Researcher: The target is a DUF6036 domain-containing protein from the FCB group: MGNIFNDDFQDFLKSFNECDVEYILVGGYSVILHGYSRTTGDMDIWVRKTKGNYQKIANAFEQFGMPLFDMTEENFLSNPAFDVFTFGRVPVSIDLITKLKGLEFDKAYQNAADYVVEGLKIRLIHYKDLIKAKKAAGRPRDINDIENLENSSD

The starting minibinder is: QEREYYDEQAEKRAKEIEAKYPDVFGENPENYSFSELKSRANDEEERRAVREWFFLGFRAYKQ

This is the structural model for those sequences.
Amino acid sequence: MGNIFNDDFQDFLKSFNECDVEYILVGGYSVILHGYSRTTGDMDIWVRKTKGNYQKIANAFEQFGMPLFDMTEENFLSNPAFDVFTFGRVPVSIDLITKLKGLEFDKAYQNAADYVVEGLKIRLIHYKDLIKAKKAAGRPRDINDIENLENSSD
Amino acid sequence: QEREYYDEQAEKRAKEIEAKYPDVFGENPENYSFSELKSRANDEEERRAVREWFFLGFRAYKQ
């Protein structure tokens, strides 16, 4: 009970970890983990856009027990129409993201740190990168998150 | 655009899964929480079916 992730989100992240997927937790759950408690429904995961990482993701999906659907290697690596792949039903979904405005994966991954929540290891976006990403996105909810995160850290 | 495509495919597959495992999903599975559906599954095959059903809505798009 003290974990902010539902059981299937925990199993999903466990599968990603066990298959050595290169990822960074971003979005609403990362806002919560950086100290701004708010509701969120989606789990947003930024993944390295490489052939090797795609195979690790595919292995993790098989372990988790979920089909890839139309997230084929070609669509993941090469289709310019797509940079988000979403799995789930309203109100709960998992977003795999291959591009974040304002950041480069390699630098953000190097900055990110492992965070442990109830025995579950999570690669968490660095605070400064989270702020940078939200400034670049600039939507009202992103500005609200920045304001609350900066007030909390003071 | 992506929501229309997603809803149509997800609904068809969801109904196929429901029909294959009627003891798990019953007549109105949307009235059960995910925890309740999981508790109705009796083996790994049924547990995978519940997980697939729950995560069915696939979408791909550009931000």

Modeller: Every structure and change in binding here is predicted, not measured.

Researcher: Is the binder improved by F54I? Its Phe54, in the third helix, rests on target Val92.

Modeller: It appears so in the prediction, making this mutant the incumbent. Ile54 still meets Val92 and adds a backbone hydrogen bond with target Arg89, while binder Phe34 shifts from target Asp8 to Pro91 and Val92. The smaller side chain may allow closer seating.

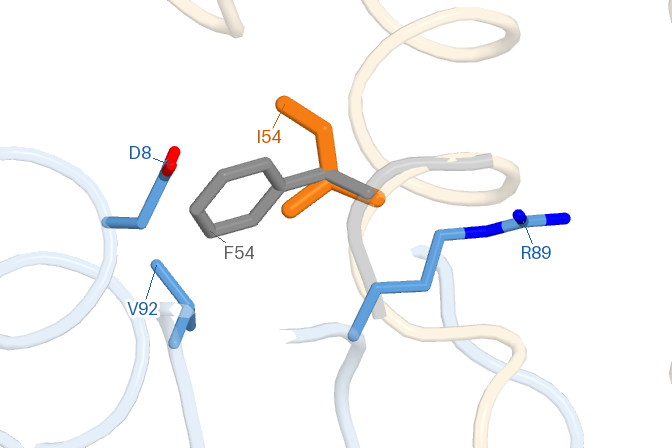
F54I near target Asp8, Arg89 and Val92, with the old side chain gray, the new orange and target residues blue. The close-ups each come from a single predicted structure, whose polar contacts are dashed; a bond that most other predictions lack is treated as absent in the text.

Researcher: Is D7Q/I54F/G57S/F58A predicted to be better? Binder Asp7 has no steady partner, Ile54 meets target Arg89 and Val92, Gly57 pairs with target Gly88, and Phe58 lies against target Phe69, Asp70, Met71, Phe85 and Phe87.

Modeller: No, predicted far worse, with no reliable binding arrangement. Stripping the ring from that largely hydrophobic patch is a plausible cause, though not isolated.

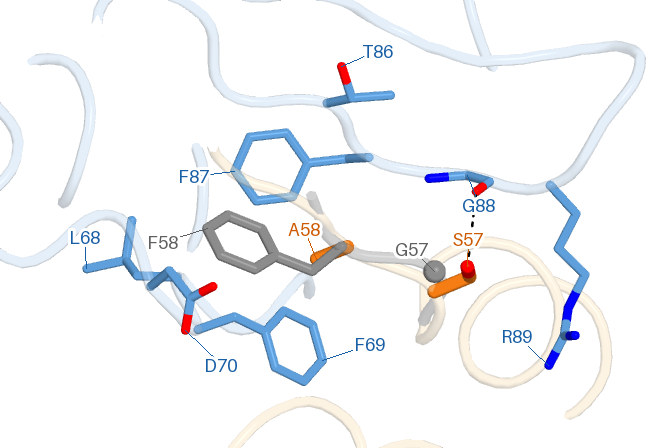
F58A and G57S near target Phe69, Phe87 and Gly88.

Researcher: Does Y61R tighten or loosen the complex? Tyr61, on the binder's second strand, pairs with the backbone of target Asp83 and Val84.

Modeller: Neither; modelled binding is about the same. Arg61 preserves the pairing and adds a salt bridge to target Asp95, perhaps too exposed to help.

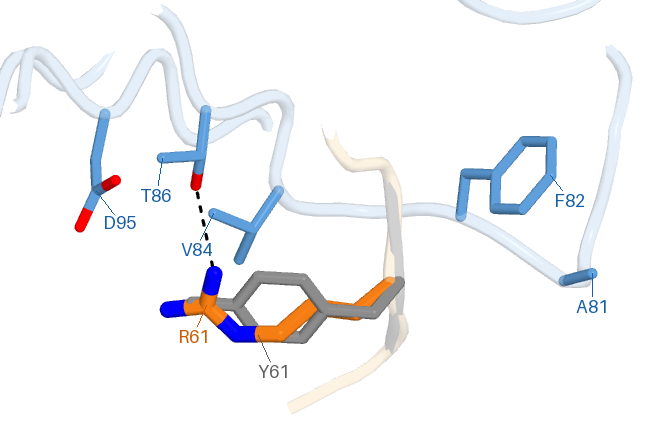
Y61R near target Val84 and Asp95.

Researcher: Does I54Y favour binding? Binder Ile54 touches target Val92 and bonds to Arg89.

Modeller: It disfavours predicted binding. Tyr54 keeps Val92 but loses the bond, and binder Phe34 returns to target Asp8. With these neighbours, a ring seems to undo the closer fit.

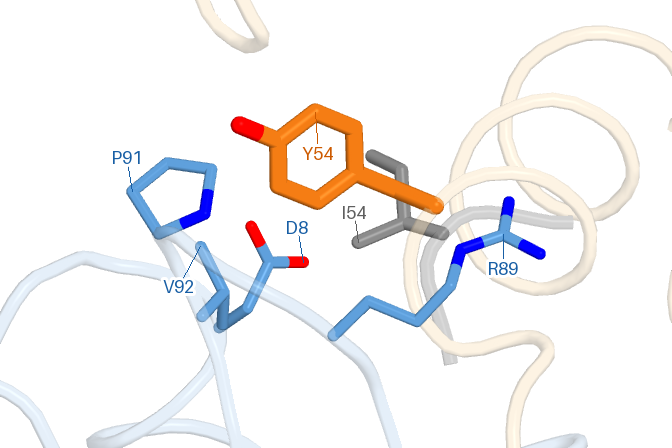
I54Y near target Arg89 and Val92.

Researcher: Claim: Y61V/K62N beats the incumbent. Binder Tyr61 pairs with target Asp83 and Val84; Lys62, just past the strand, meets target Ala81 and Asp83.

Modeller: Disagree; it is predicted to bind worse. Backbone pairing survives, and Asn62 bonds to target Pro80 but leaves Asp83. Losing a positive charge beside that aspartate might matter, as might the smaller Val61.

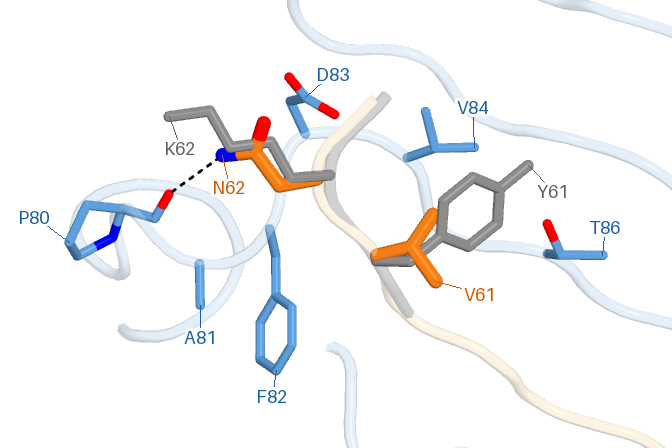
Y61V and K62N near target Pro80, Asp83 and Val84.

Researcher: Classify the effect of Q1W/D7K/R48A/R59H. Binder Gln1 and Asp7 lack steady contacts, Arg48 bonds to target Glu62's backbone, and Arg59 pairs with target Thr86.

Modeller: Predicted binding decreases. His59 keeps the pairing, and Trp1 and Lys7 find no partner. Hydrogen bonds from binder positions 48, 51 and 54 disappear, which may contribute, but no substitution can be singled out.

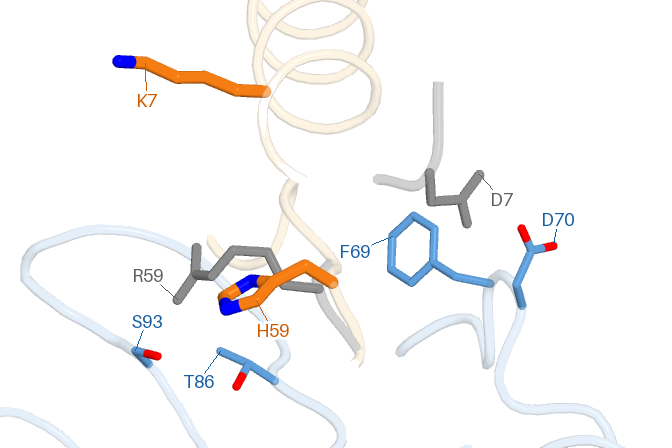
R59H and D7K near target Asp70 and Thr86.

Researcher: Does D7Y/R51F improve the binder? Its Asp7 is unengaged, while Arg51, in the third helix, contacts target Phe64 and forms salt bridges with Asp8 and Asp11.

Modeller: It appears not; predicted binding worsens sharply, and no dependable pose emerges. Phenylalanine cannot balance those acids, a likely explanation, though Tyr7 may contribute.

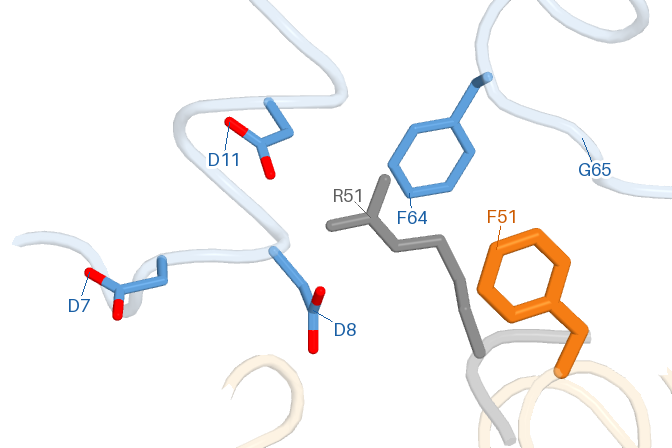
R51F near target Asp8, Asp11 and Phe64.

Researcher: Is R59Q/Y61F predicted to be better? These binder strand residues pair with target Thr86, Asp83 and Val84.

Modeller: No, predicted comparable. Gln59 no longer leans on Thr86, but all that pairing persists, suggesting the backbone does much of the work.

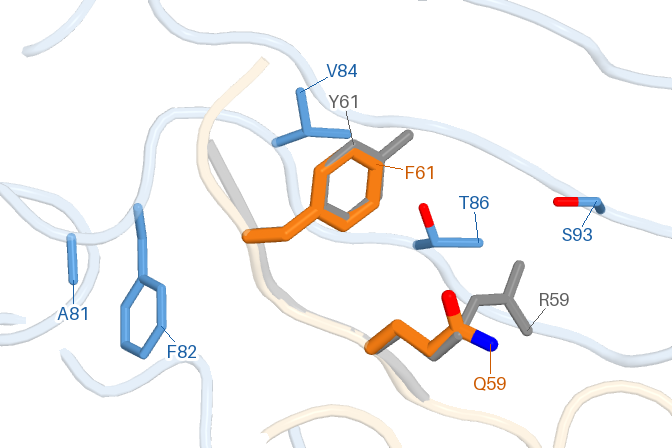
Y61F and R59Q near target Val84 and Thr86.

Researcher: Does F34G/K62Y tighten or loosen the complex? Phe34, in the binder's second helix, covers the target from Arg89 to Val92; binder Lys62 meets target Ala81 and Asp83.

Modeller: It loosens the modelled complex. Tyr62 keeps both partners, Gly34 keeps none, and binder Trp53 and Ile54 lose contacts with Arg89. Glycine may destabilise the helix, though the lysine's charge is also gone.

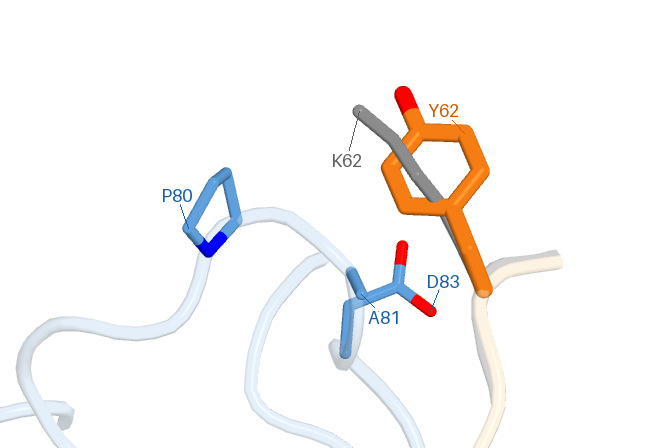
K62Y near target Ala81 and Asp83.

Researcher: Comment on F34L/L56A. Binder Phe34 covers that same target stretch, and Leu56, in the loop before the second strand, rests on target Phe69.

Modeller: It strongly favours predicted binding and becomes the incumbent. Leu34 only grazes target Val92, and Ala56 brushes Phe69 and Arg89, while binder Arg13 and Arg48 reach target Phe69 and Gly65 respectively. Less bulk may let the binder settle better, but the contacts hardly explain so large a gain.

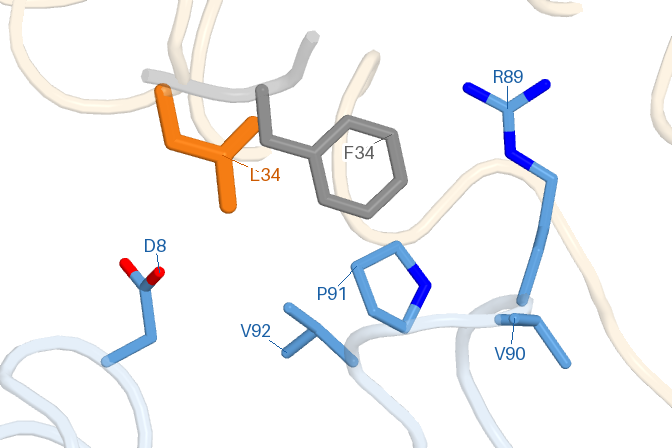
F34L near target Pro91 and Val92.

Researcher: Claim: D7S is better. Asp7, on the binder's first strand, still has no steady partner.

Modeller: Disagree; it is predicted about equal. Binder Ser7 and Tyr5 now hydrogen-bond to target Asp70, but losses at binder Arg48, Arg51 and Trp53 may offset that.

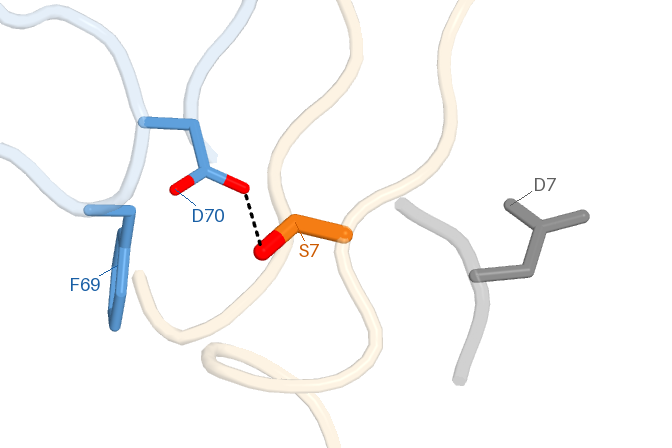
D7S near target Phe69 and Asp70, with the old binder overlaid on the new pose.

Researcher: Classify I54Y on this incumbent, where binder Ile54 touches only target Val92.

Modeller: Predicted binding decreases, although Tyr54 keeps Val92 and its backbone bonds to target Arg89. The contacts do not explain the drop.

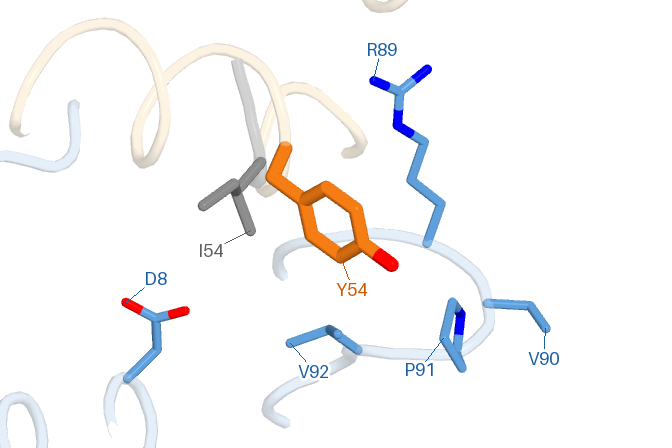
I54Y near target Arg89, Pro91 and Val92.

Researcher: Is A56Y/R59E an improvement? Binder Ala56 skims target Phe69 and Arg89, and Arg59 pairs with target Thr86.

Modeller: It appears not; predicted binding worsens greatly. Glu59 stays paired, Tyr56 presses on Arg89, and binder Arg13 loses Phe69. Crowding at the loop or added negative charge facing an acid-rich target could be responsible.

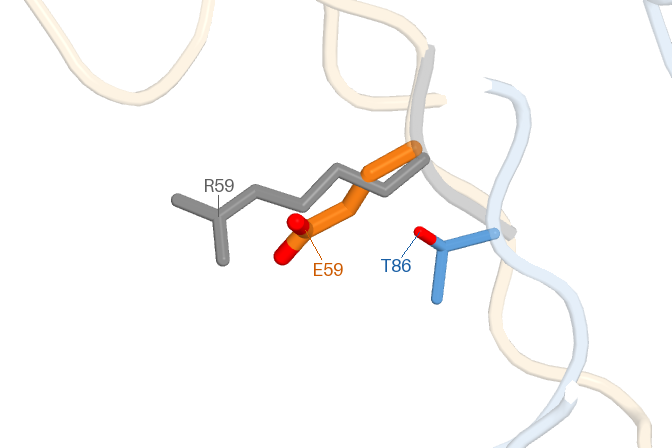
R59E beside target Thr86.

Researcher: Is A10S/K38R predicted to be better? Ala10, in the binder's first helix, grazes target Arg89; Lys38, in the second, forms a salt bridge with target Asp8.

Modeller: No, predicted worse. Arg38 keeps the bridge and Ser10 meets target Phe69, but binder Ile54 and Phe55 slip off target Val92 and Gly88 respectively. That shift may outweigh binder Tyr5's new contacts.

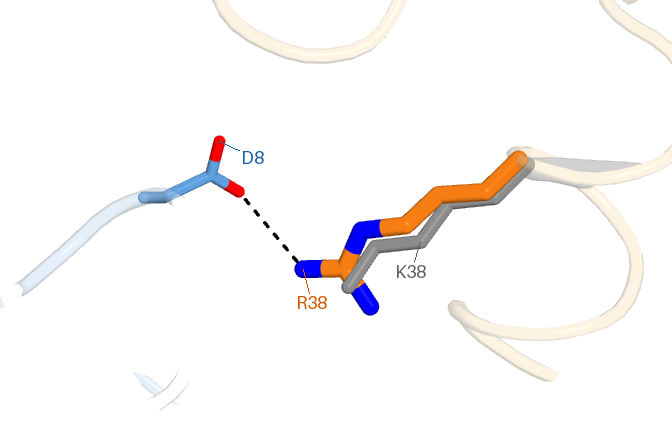
K38R beside target Asp8, with the old binder overlaid on the new pose.

Researcher: Does D7S/I54Y/G57S/F58I tighten or loosen the complex? Binder Asp7 is free, Ile54 touches target Val92, Gly57 pairs with target Gly88, and Phe58 fills the patch around target Phe69 and Phe87.

Modeller: It tightens the modelled complex, giving a new incumbent. Ser7 bonds to target Asp70, Tyr54 and Ser57 add hydrogen bonds to the backbone of target Arg89 and Gly88, and Ile58 meets target Met66, Phe69 and Phe87. Since D7S alone was neutral and I54Y alone unfavourable, the gain probably depends on Ser57, Ile58 or the combination.

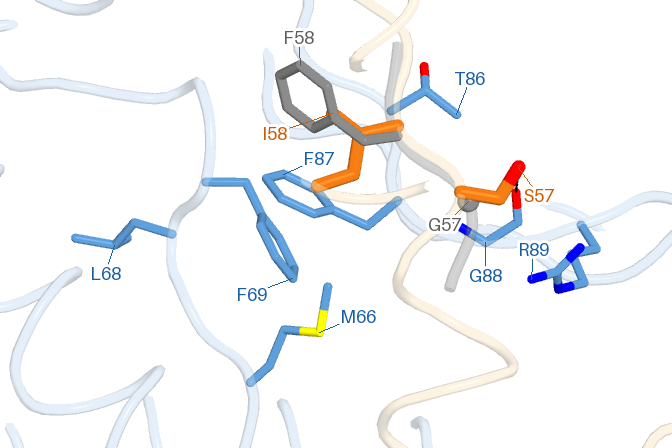
F58I and G57S near target Met66, Phe69, Phe87 and Gly88.

Researcher: Does Y54R/Y61R favour binding? Binder Tyr54 lies against target Arg89 and Val92, and Tyr61 pairs with target Asp83 and Val84.

Modeller: It disfavours predicted binding. Arg61 stays paired and bonds to target Thr86; Arg54 bonds to the backbone of target Arg89 and Val90 but abandons Val92. Y61R was neutral earlier, so suspicion falls on Arg54, which puts like charges together and sacrifices hydrophobic contact.

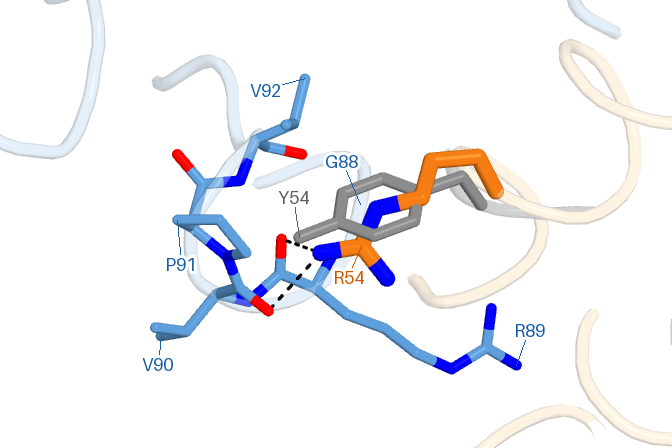
Y54R near target Arg89, Val90 and Val92.

Researcher: Claim: R13Y/I58F is better. Arg13, in the binder's first helix, touches target Phe69; binder Ile58 meets target Met66, Phe69 and Phe87.

Modeller: Agree, it is predicted to bind better and becomes the incumbent. Tyr13 covers target Pro67 and Phe69, while the restored Phe58 regains target Asp70, Met71 and Phe85. Both rings plausibly bury more hydrophobic surface, though their contributions cannot be separated.

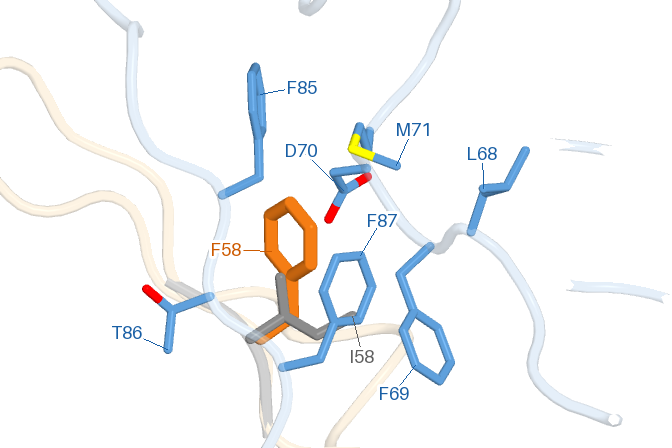
I58F near target Phe69, Met71, Phe85 and Phe87.

Researcher: Classify E30I. Glu30, in a binder loop, makes only glancing contact with target Arg89.

Modeller: Predicted binding is essentially unchanged. Ile30 rests against Arg89, but binder Trp53 and Tyr54 lose their backbone bonds to it, perhaps an even trade.

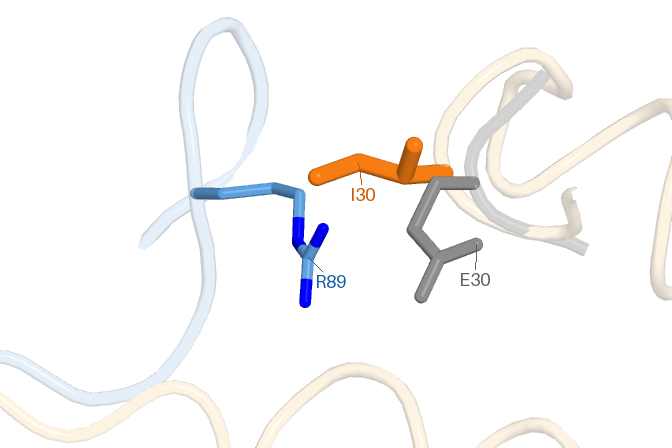
E30I beside target Arg89.

Researcher: Which design is best overall?

Modeller: The R13Y/I58F mutant, predicted to bind far better than the start, with a confidently modelled interface. Relative to the start it carries D7S/R13Y/F34L/F54Y/L56A/G57S: QEREYYSEQAEKYAKEIEAKYPDVFGENPENYSLSELKSRANDEEERRAVREWYFASFRAYKQ

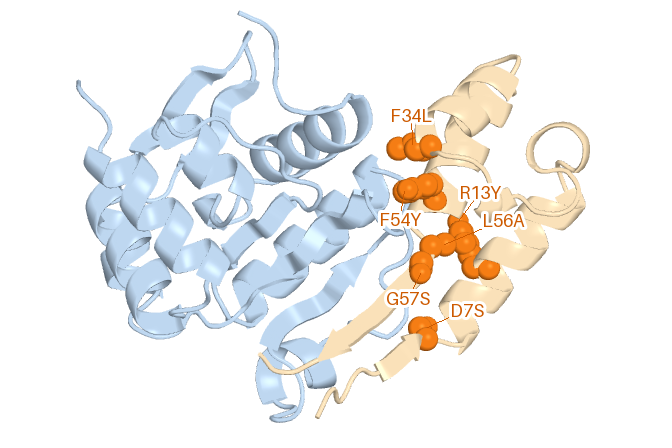
The final complex, target pale blue and binder pale orange, with side chains that differ from the start as orange spheres.

Researcher: What does this target want from a binder?

Modeller: The predictions favour a strand, binder residues 57 to 61, paired along the target from Gly88 to Asp83, with some side-chain freedom at 59 and 61. Binder position 58 suits a large hydrophobic residue against target Phe69, Met71, Phe85 and Phe87, with Tyr13 covering target Pro67 and Phe69. Binder Phe55, never varied, sits against target Phe9, Met66 and Ile94. Positive charges at binder 38 and 51 face target Asp8, with Arg51 also reaching Asp11, and the best design retains binder Lys62.

They also favour leucine at binder 34 together with alanine at 56. Position 54 needs context: isoleucine outperforms tyrosine as a lone change, while tyrosine succeeds alongside Ser7 and Ser57. Avoid, with the caveat that each was tried alongside other substitutions, binder Ala58, Phe51, Gly34, Arg54, and Tyr56 with Glu59.